# Designing a minibinder against an Eisenbergiella response regulator

The target is a response regulator from Eisenbergiella, and the sequence used here may represent a single domain of the protein. The site is a surface formed by helices, a short strand and the loop that follows it.

Target sequence: MEVVIFYDKEAEWYKQCMSEPETDCRLYFRPWEKVYENEWLEEGGPSLAAVVVNGAAGMNCCHEIRKRSRGLPVLWVSDQEGFLAESRRIPVQEFWTQPVSCRLLKRIIQCMLAEYRKSRPSG

The starting binder is a helical miniprotein of 64 residues: MSEEDRRVLREVLQRLKDEGPREAFERLDEMIEEAERRGASEEAINEVIRAFREAKDEDDARRQ

Predicted complex (target, then binder):
Amino acid sequence: MEVVIFYDKEAEWYKQCMSEPETDCRLYFRPWEKVYENEWLEEGGPSLAAVVVNGAAGMNCCHEIRKRSRGLPVLWVSDQEGFLAESRRIPVQEFWTQPVSCRLLKRIIQCMLAEYRKSRPSG
Amino acid sequence: MSEEDRRVLREVLQRLKDEGPREAFERLDEMIEEAERRGASEEAINEVIRAFREAKDEDDARRQ
């Protein structure tokens, strides 16, 4: 399974400390602006998209993902609790607010992937 | 789910109830690390995260 992680400058440090949650999972980090390009959707696309992007840019990134994929699970980590209502309208599957440690981010992703496997046992 | 897994879940739920989600959030990494040391399964850790998220969402709703 593949996970794309869209990040902004303040979240770039996650690239250095994140380990992959399991052996058959690959993490791909992309600057959030790459959400508007087609590259991350190629060859079937990811199983999960994480948006670790502060402010309205994070909201815009989540909207673009949902525009392109109705069913893709989305994790949104924002600096603003006020986006909770919007996260439900998009929708995203998980909305968390900073601070989120590398370890916690990995665990949230693992949790979401486990739910994905349960809904698609044949895979 | 093992007996130890159920104990871990009870302890987390009790702490969320006693302290509230904001204070428990500061300890969430610590609680997960301790659960791992006790041999908690991935399923139990996922339930901890889910319970905390639900408590946080409920708390956020009350503040709005």

On the target, the strand runs from E94 to T97, with W96 exposed, and leads into a loop containing P99 and S101. One side is bordered by a helix carrying R103, L104, R107, C111 and E115, and the other by E81, L84 and R88. The binder faces this surface with its second and third helices.

All structures here are predictions, and effects on binding are judged from those models, with nothing measured. Each design makes one replacement in the binder and is compared with the best design so far.

## Around W96 and the neighbouring helix

F52L, in the binder's third helix, is a predicted loss. F52 only grazes the target's W96, yet with leucine there the complex cannot be modelled with confidence. So light a contact hardly explains the result. The ring may also support the binder's own helix packing.

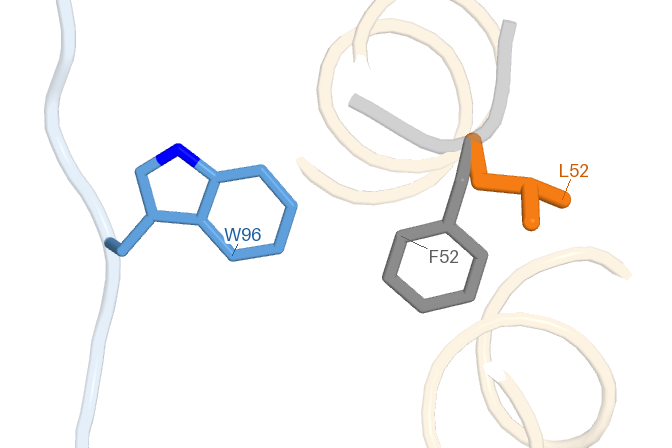
F52L beside the target's W96, with the variant laid onto the earlier design's pose, the old side chain in gray, the new one in orange and target residues in blue. Only one of the repeated predictions is pictured each time, with dashes for its possible hydrogen bonds; the description keeps to bonds found in a majority of the models.

R50K, on the same helix, is predicted to be harmless. Arginine lies against the target's E115 and forms a salt bridge with it. Lysine preserves the bridge and rests on C111 instead, while the binder's K56 gains a salt bridge to the target's E81. These changes bring no net advantage, and the starting design stays.

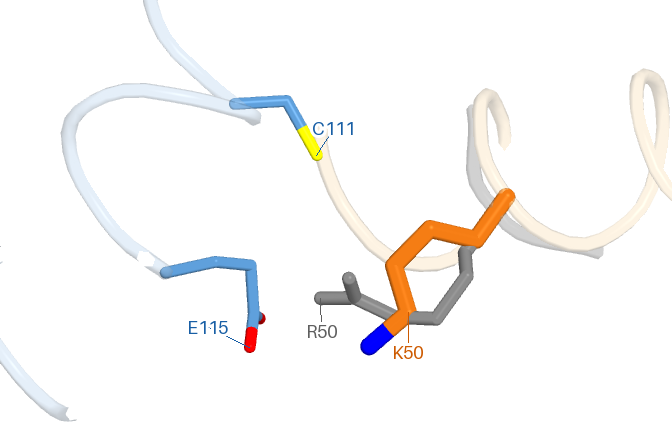
R50K with the target's C111 and E115.

For I45V, also in the third helix, the predicted effect is neutral. Isoleucine leans on the target's R107, whereas valine, a carbon shorter, has no consistent contact with the target. That contact seems dispensable by itself, but the replacement offers nothing and is not kept.

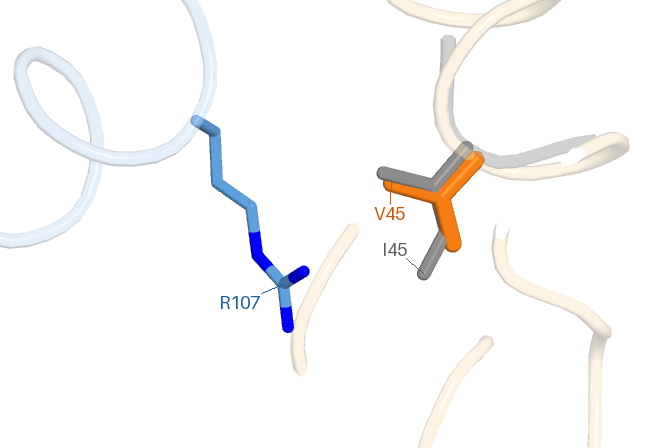
I45V next to the target's R107.

L28E, in the second helix, is expected to hurt. Leucine sits against the target's W96 and L104, and the glutamate variant yields no reliable binding arrangement. A likely reason is that burying a carboxylate among these nonpolar side chains strips it of water without supplying a charged partner.

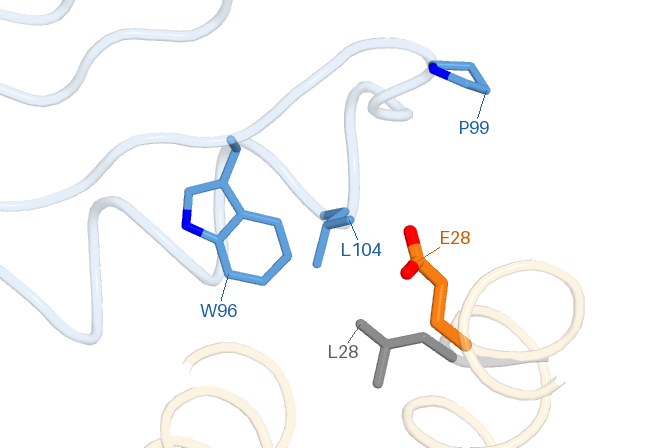
L28E laid onto the earlier design's pose, with the target's W96, P99 and L104.

R50Y ranks level with the starting design. Tyrosine gives up the salt bridge to the target's E115 but lies across C111 and E115. Elsewhere, the binder's D57 and D60 come to touch the target's L84 and E81, respectively, and its R53 loses its packing against E94. Since both lysine and tyrosine are tolerated, position 50 appears not to need a charge. Arginine remains.

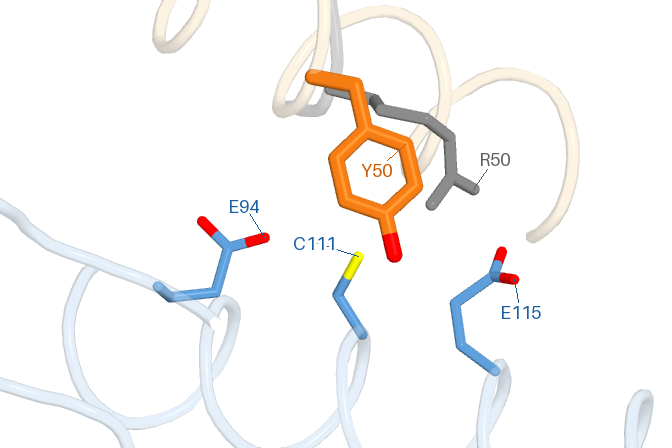
R50Y among the target's E94, C111 and E115.

## The E81 edge and the strand

D60F, near the end of the third helix, brings a large predicted gain. Aspartate places a negative charge close to the target's E81, which is also negative. Phenylalanine removes that charge and settles against E81 and L84. Nearby, the binder's K56 trades its hydrogen bond to T97 for one to the backbone of the target's F95 and now lies along W96, and the binder's R63 forms a salt bridge with E81. Relief of repulsion and new nonpolar contact probably both contribute. This becomes the best design so far, and F60 is carried forward.

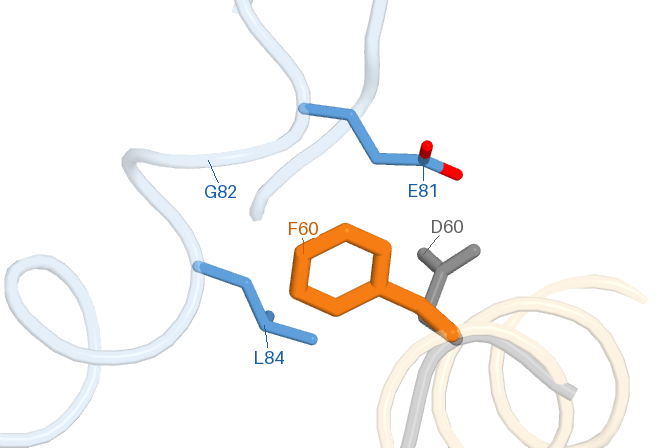
D60F with the target's E81, G82 and L84.

The predicted effect of R63H, close to the binder's C terminus, is negative. Arginine reaches the target's E81 to form a salt bridge, while histidine makes no lasting contact. Being shorter and mostly uncharged at neutral pH, histidine is presumably a poor partner for that glutamate. R63 stays.

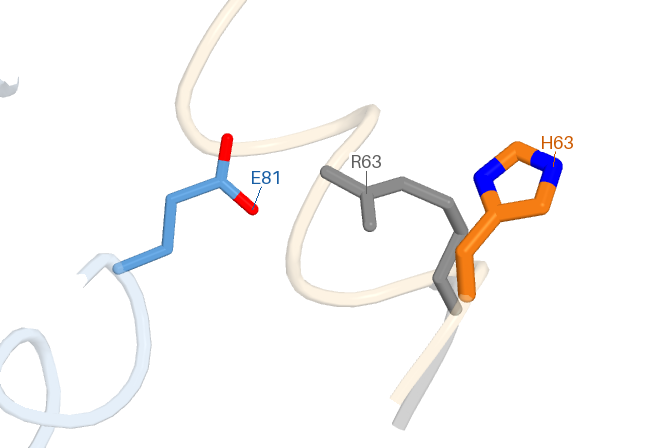
R63H near the target's E81.

K56R, in the third helix, ranks far lower than the D60F design. Both side chains hydrogen bond to the backbone of the target's F95, but only lysine also lies against W96. The binder's I45 loses touch with the target's R107 as well. The charge is unchanged, so shape is the likelier cause: the broad guanidinium group may not fit where the slimmer lysine does. Lysine is retained.

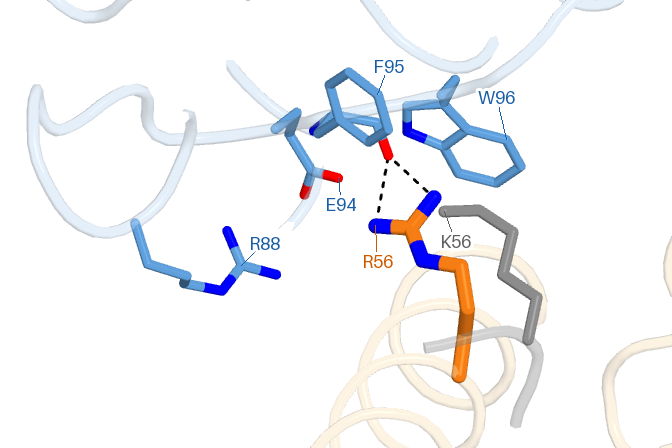
K56R with the target's R88, E94, F95 and W96.

R53Q, one turn earlier, is predicted to be very harmful. Arginine rests against the target's E94 and W96 and forms a salt bridge with E94. Glutamine still touches both, but offers only a neutral hydrogen bond in place of the bridge, and the binder's R50 comes away from C111. The result suggests that the positive charge facing E94 matters, and R53 stays.

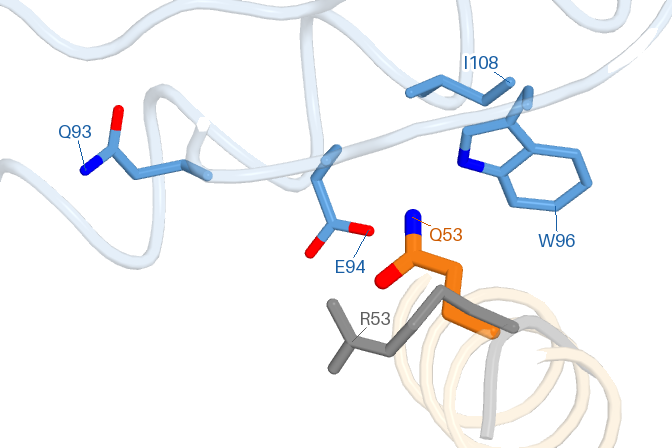
R53Q with the target's Q93, E94, W96 and I108.

## The arginine pair and the length of the third helix

E36D, in the second helix, is a predicted loss. Glutamate forms salt bridges with the target's R103 and R107, whereas the shorter aspartate pairs with R107 alone. The binder's I49 also loses contact with W96, and its R50 loses the bridge to E115. Glutamate's extra methylene seems to provide the reach needed to span the arginines, and it is kept.

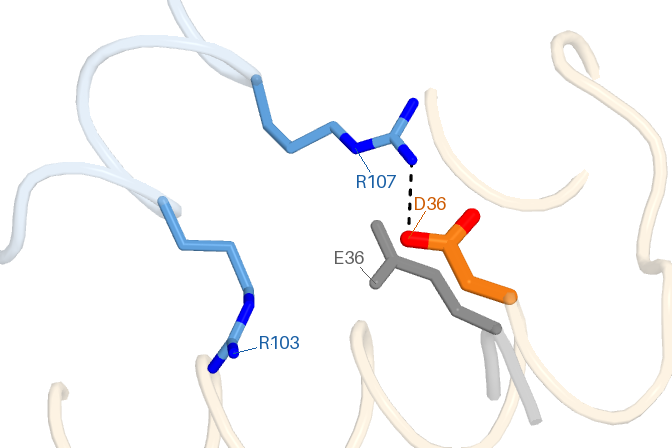
E36D facing the target's R103 and R107.

F60M is expected neither to help nor to hurt. Like phenylalanine, methionine lies against the target's E81 and L84, and it also reaches F95. An aromatic ring therefore seems unnecessary here if the side chain is sizeable and hydrophobic. With no predicted advantage to methionine, F60 remains.

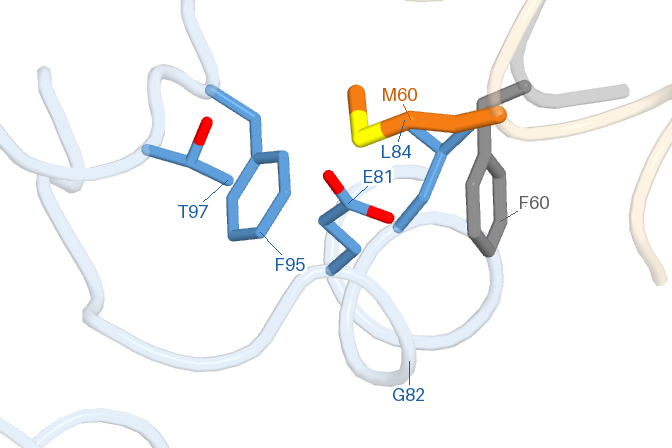
F60M with the target's E81, G82, L84, F95 and T97.

With F52W, the predicted effect is strongly negative. Tryptophan makes fuller contact with the target's W96 than phenylalanine does, but its neighbours suffer. The binder's R53 no longer packs against E94, and K56 loses its hydrogen bond to the F95 backbone and its contact with W96. The larger ring may push the helix out of position. Given that leucine also ranks lower, this spot appears to suit the size and shape of phenylalanine, which stays.

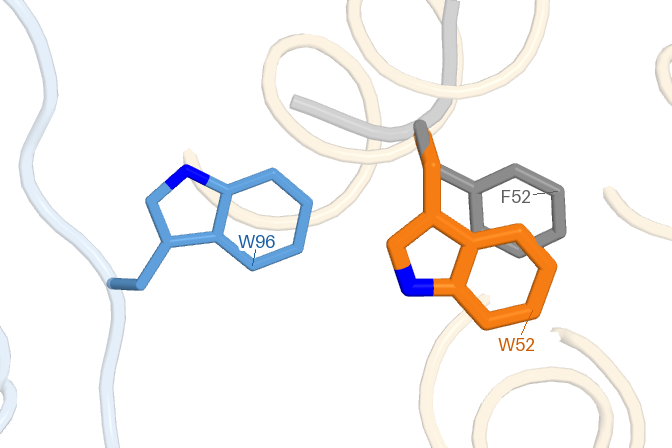
F52W beside the target's W96.

R53Y gives a large predicted loss. In place of arginine's salt bridge to the target's E94 and its packing against E94 and W96, there is no trustworthy model of the complex, so the new contacts cannot be read. Tyrosine and glutamine both lack a positive charge, which supports the inference that this position needs one. R53 is again retained.

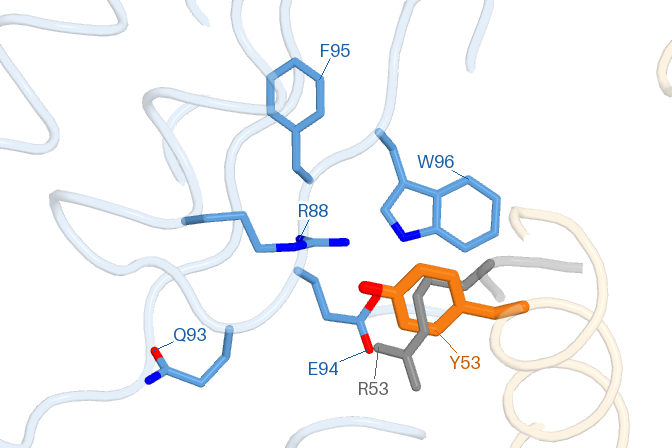
R53Y laid onto the earlier design's pose, with the target's R88, Q93, E94, F95 and W96.

F60H ranks lower than the best design so far. Histidine touches the target's E81 and L84 just as phenylalanine does, so the contacts alone do not explain the difference. Its smaller, more polar ring plausibly gains less from covering L84. That fits the whole series at position 60, where phenylalanine and methionine fare best and histidine and aspartate less well. F60 stays.

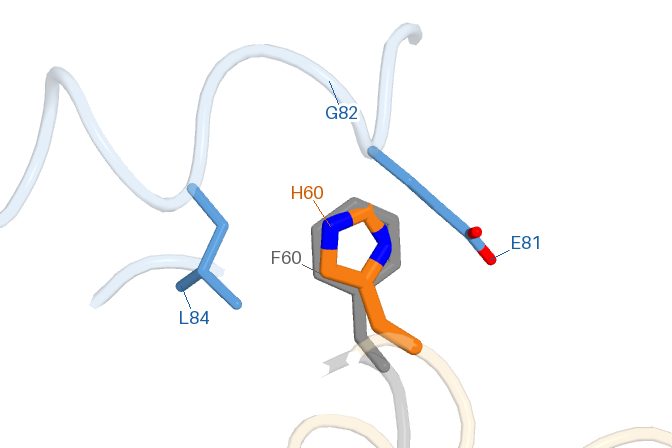
F60H with the target's E81, G82 and L84.

N46Y, in the third helix, is predicted to be harmless overall. Asparagine touches the target's C111. Tyrosine keeps that contact, extends to E115 and hydrogen bonds to E94, while the binder's F25 picks up the target's V100. However, the binder's R53 loses its packing against E94, and K56 loses its hold on the F95 backbone and W96. The new contacts may simply offset the lost ones, and N46 remains.

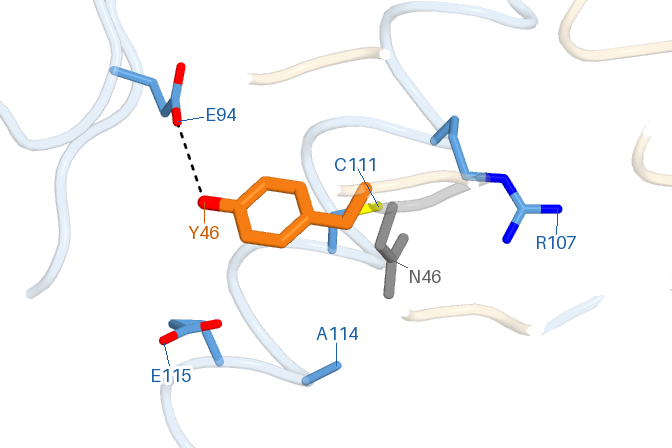
N46Y with the target's E94, R107, C111, A114 and E115.

## The Q110 rim and the P99 loop

E42D, at the start of the third helix, is expected to help. Glutamate forms a salt bridge with the target's R107. Aspartate maintains it, and also touches and hydrogen bonds to Q110. The wider interface adjusts: the binder's R22 meets P99, I32 meets R103, and F25 exchanges L104 for V100, while I49 leaves W96 and R50 loses its bridge to E115. The shorter acid may hold its carboxylate where it can serve both R107 and Q110, although the other shifts could contribute. D42 joins F60 in the best design so far.

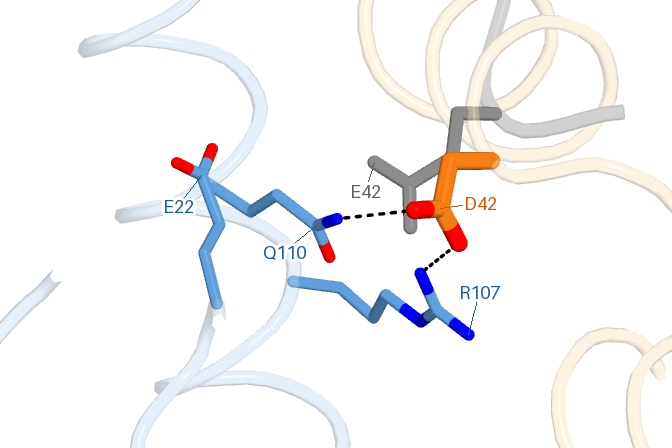
E42D with the target's E22, R107 and Q110.

F25L, in the second helix, is a predicted gain. Phenylalanine lies against the target's W96, T97 and V100, whereas leucine touches only W96. At the same time, the binder's I49 regains W96 and reaches I108. The smaller side chain may let the binder's helices sit more snugly on the hydrophobic patch, so that a residue with less contact of its own improves the modelled fit. L25 is carried forward.

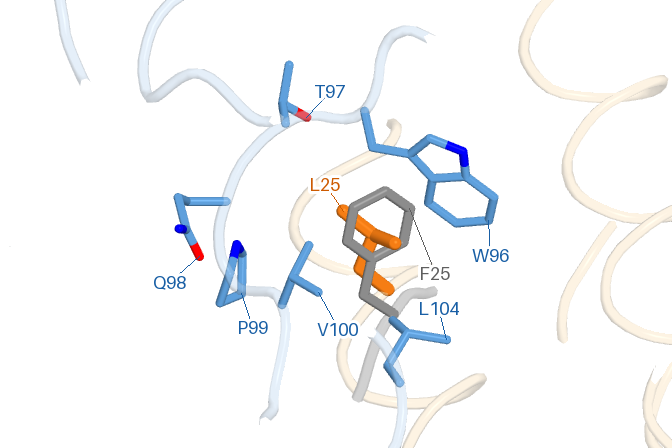
F25L with the target's W96, T97, Q98, P99, V100 and L104.

## The resulting complex

The best design overall combines D60F, E42D and F25L. It ranks far higher than the starting design, and its interface is predicted with confidence.

Final sequence: MSEEDRRVLREVLQRLKDEGPREALERLDEMIEEAERRGASDEAINEVIRAFREAKDEDFARRQ

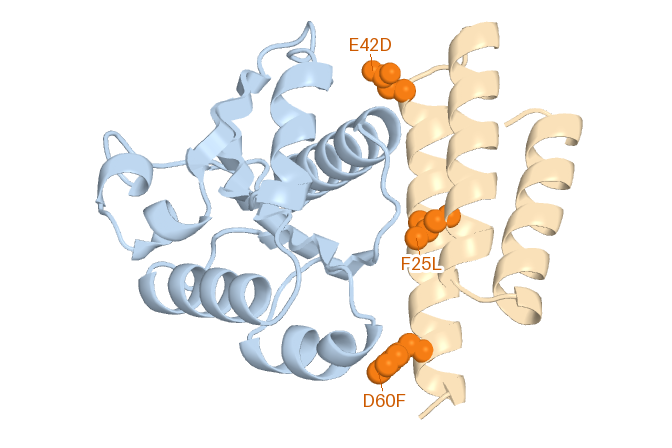
The whole final complex, with the target in pale blue, the binder in pale orange and the side chains that differ from the start as orange spheres.

## What the target wants from a binder

The predictions favor a closely fitted hydrophobic centre around the target's W96, made by the binder's L25, L28, I49 and F52 and extending to the target's L104 and I108. Leucine is preferred to phenylalanine at 25, and phenylalanine to either leucine or tryptophan at 52. A negative charge at 28 is best avoided.

Along the strand, they favor arginine at binder position 53 to pair with the target's E94, and lysine at 56 to reach the F95 backbone while lying against W96. Removing the charge at 53 or switching to arginine at 56 carries a large predicted cost.

Opposite the target's R103 and R107, the models favor acids of the appropriate length: glutamate at binder position 36 and aspartate at 42. At the other edge, position 60 does best with a sizeable hydrophobic side chain against the target's L84, and an acid there, close to E81, should be avoided. Arginine is preferred to histidine at 63, although its bridge to E81 is not seen in the final model.

Binder positions 45, 46 and 50 tolerate the replacements tried. Elsewhere, even a conservative replacement can change the predicted binding, and added contacts at one residue are worth weighing against what its neighbours lose.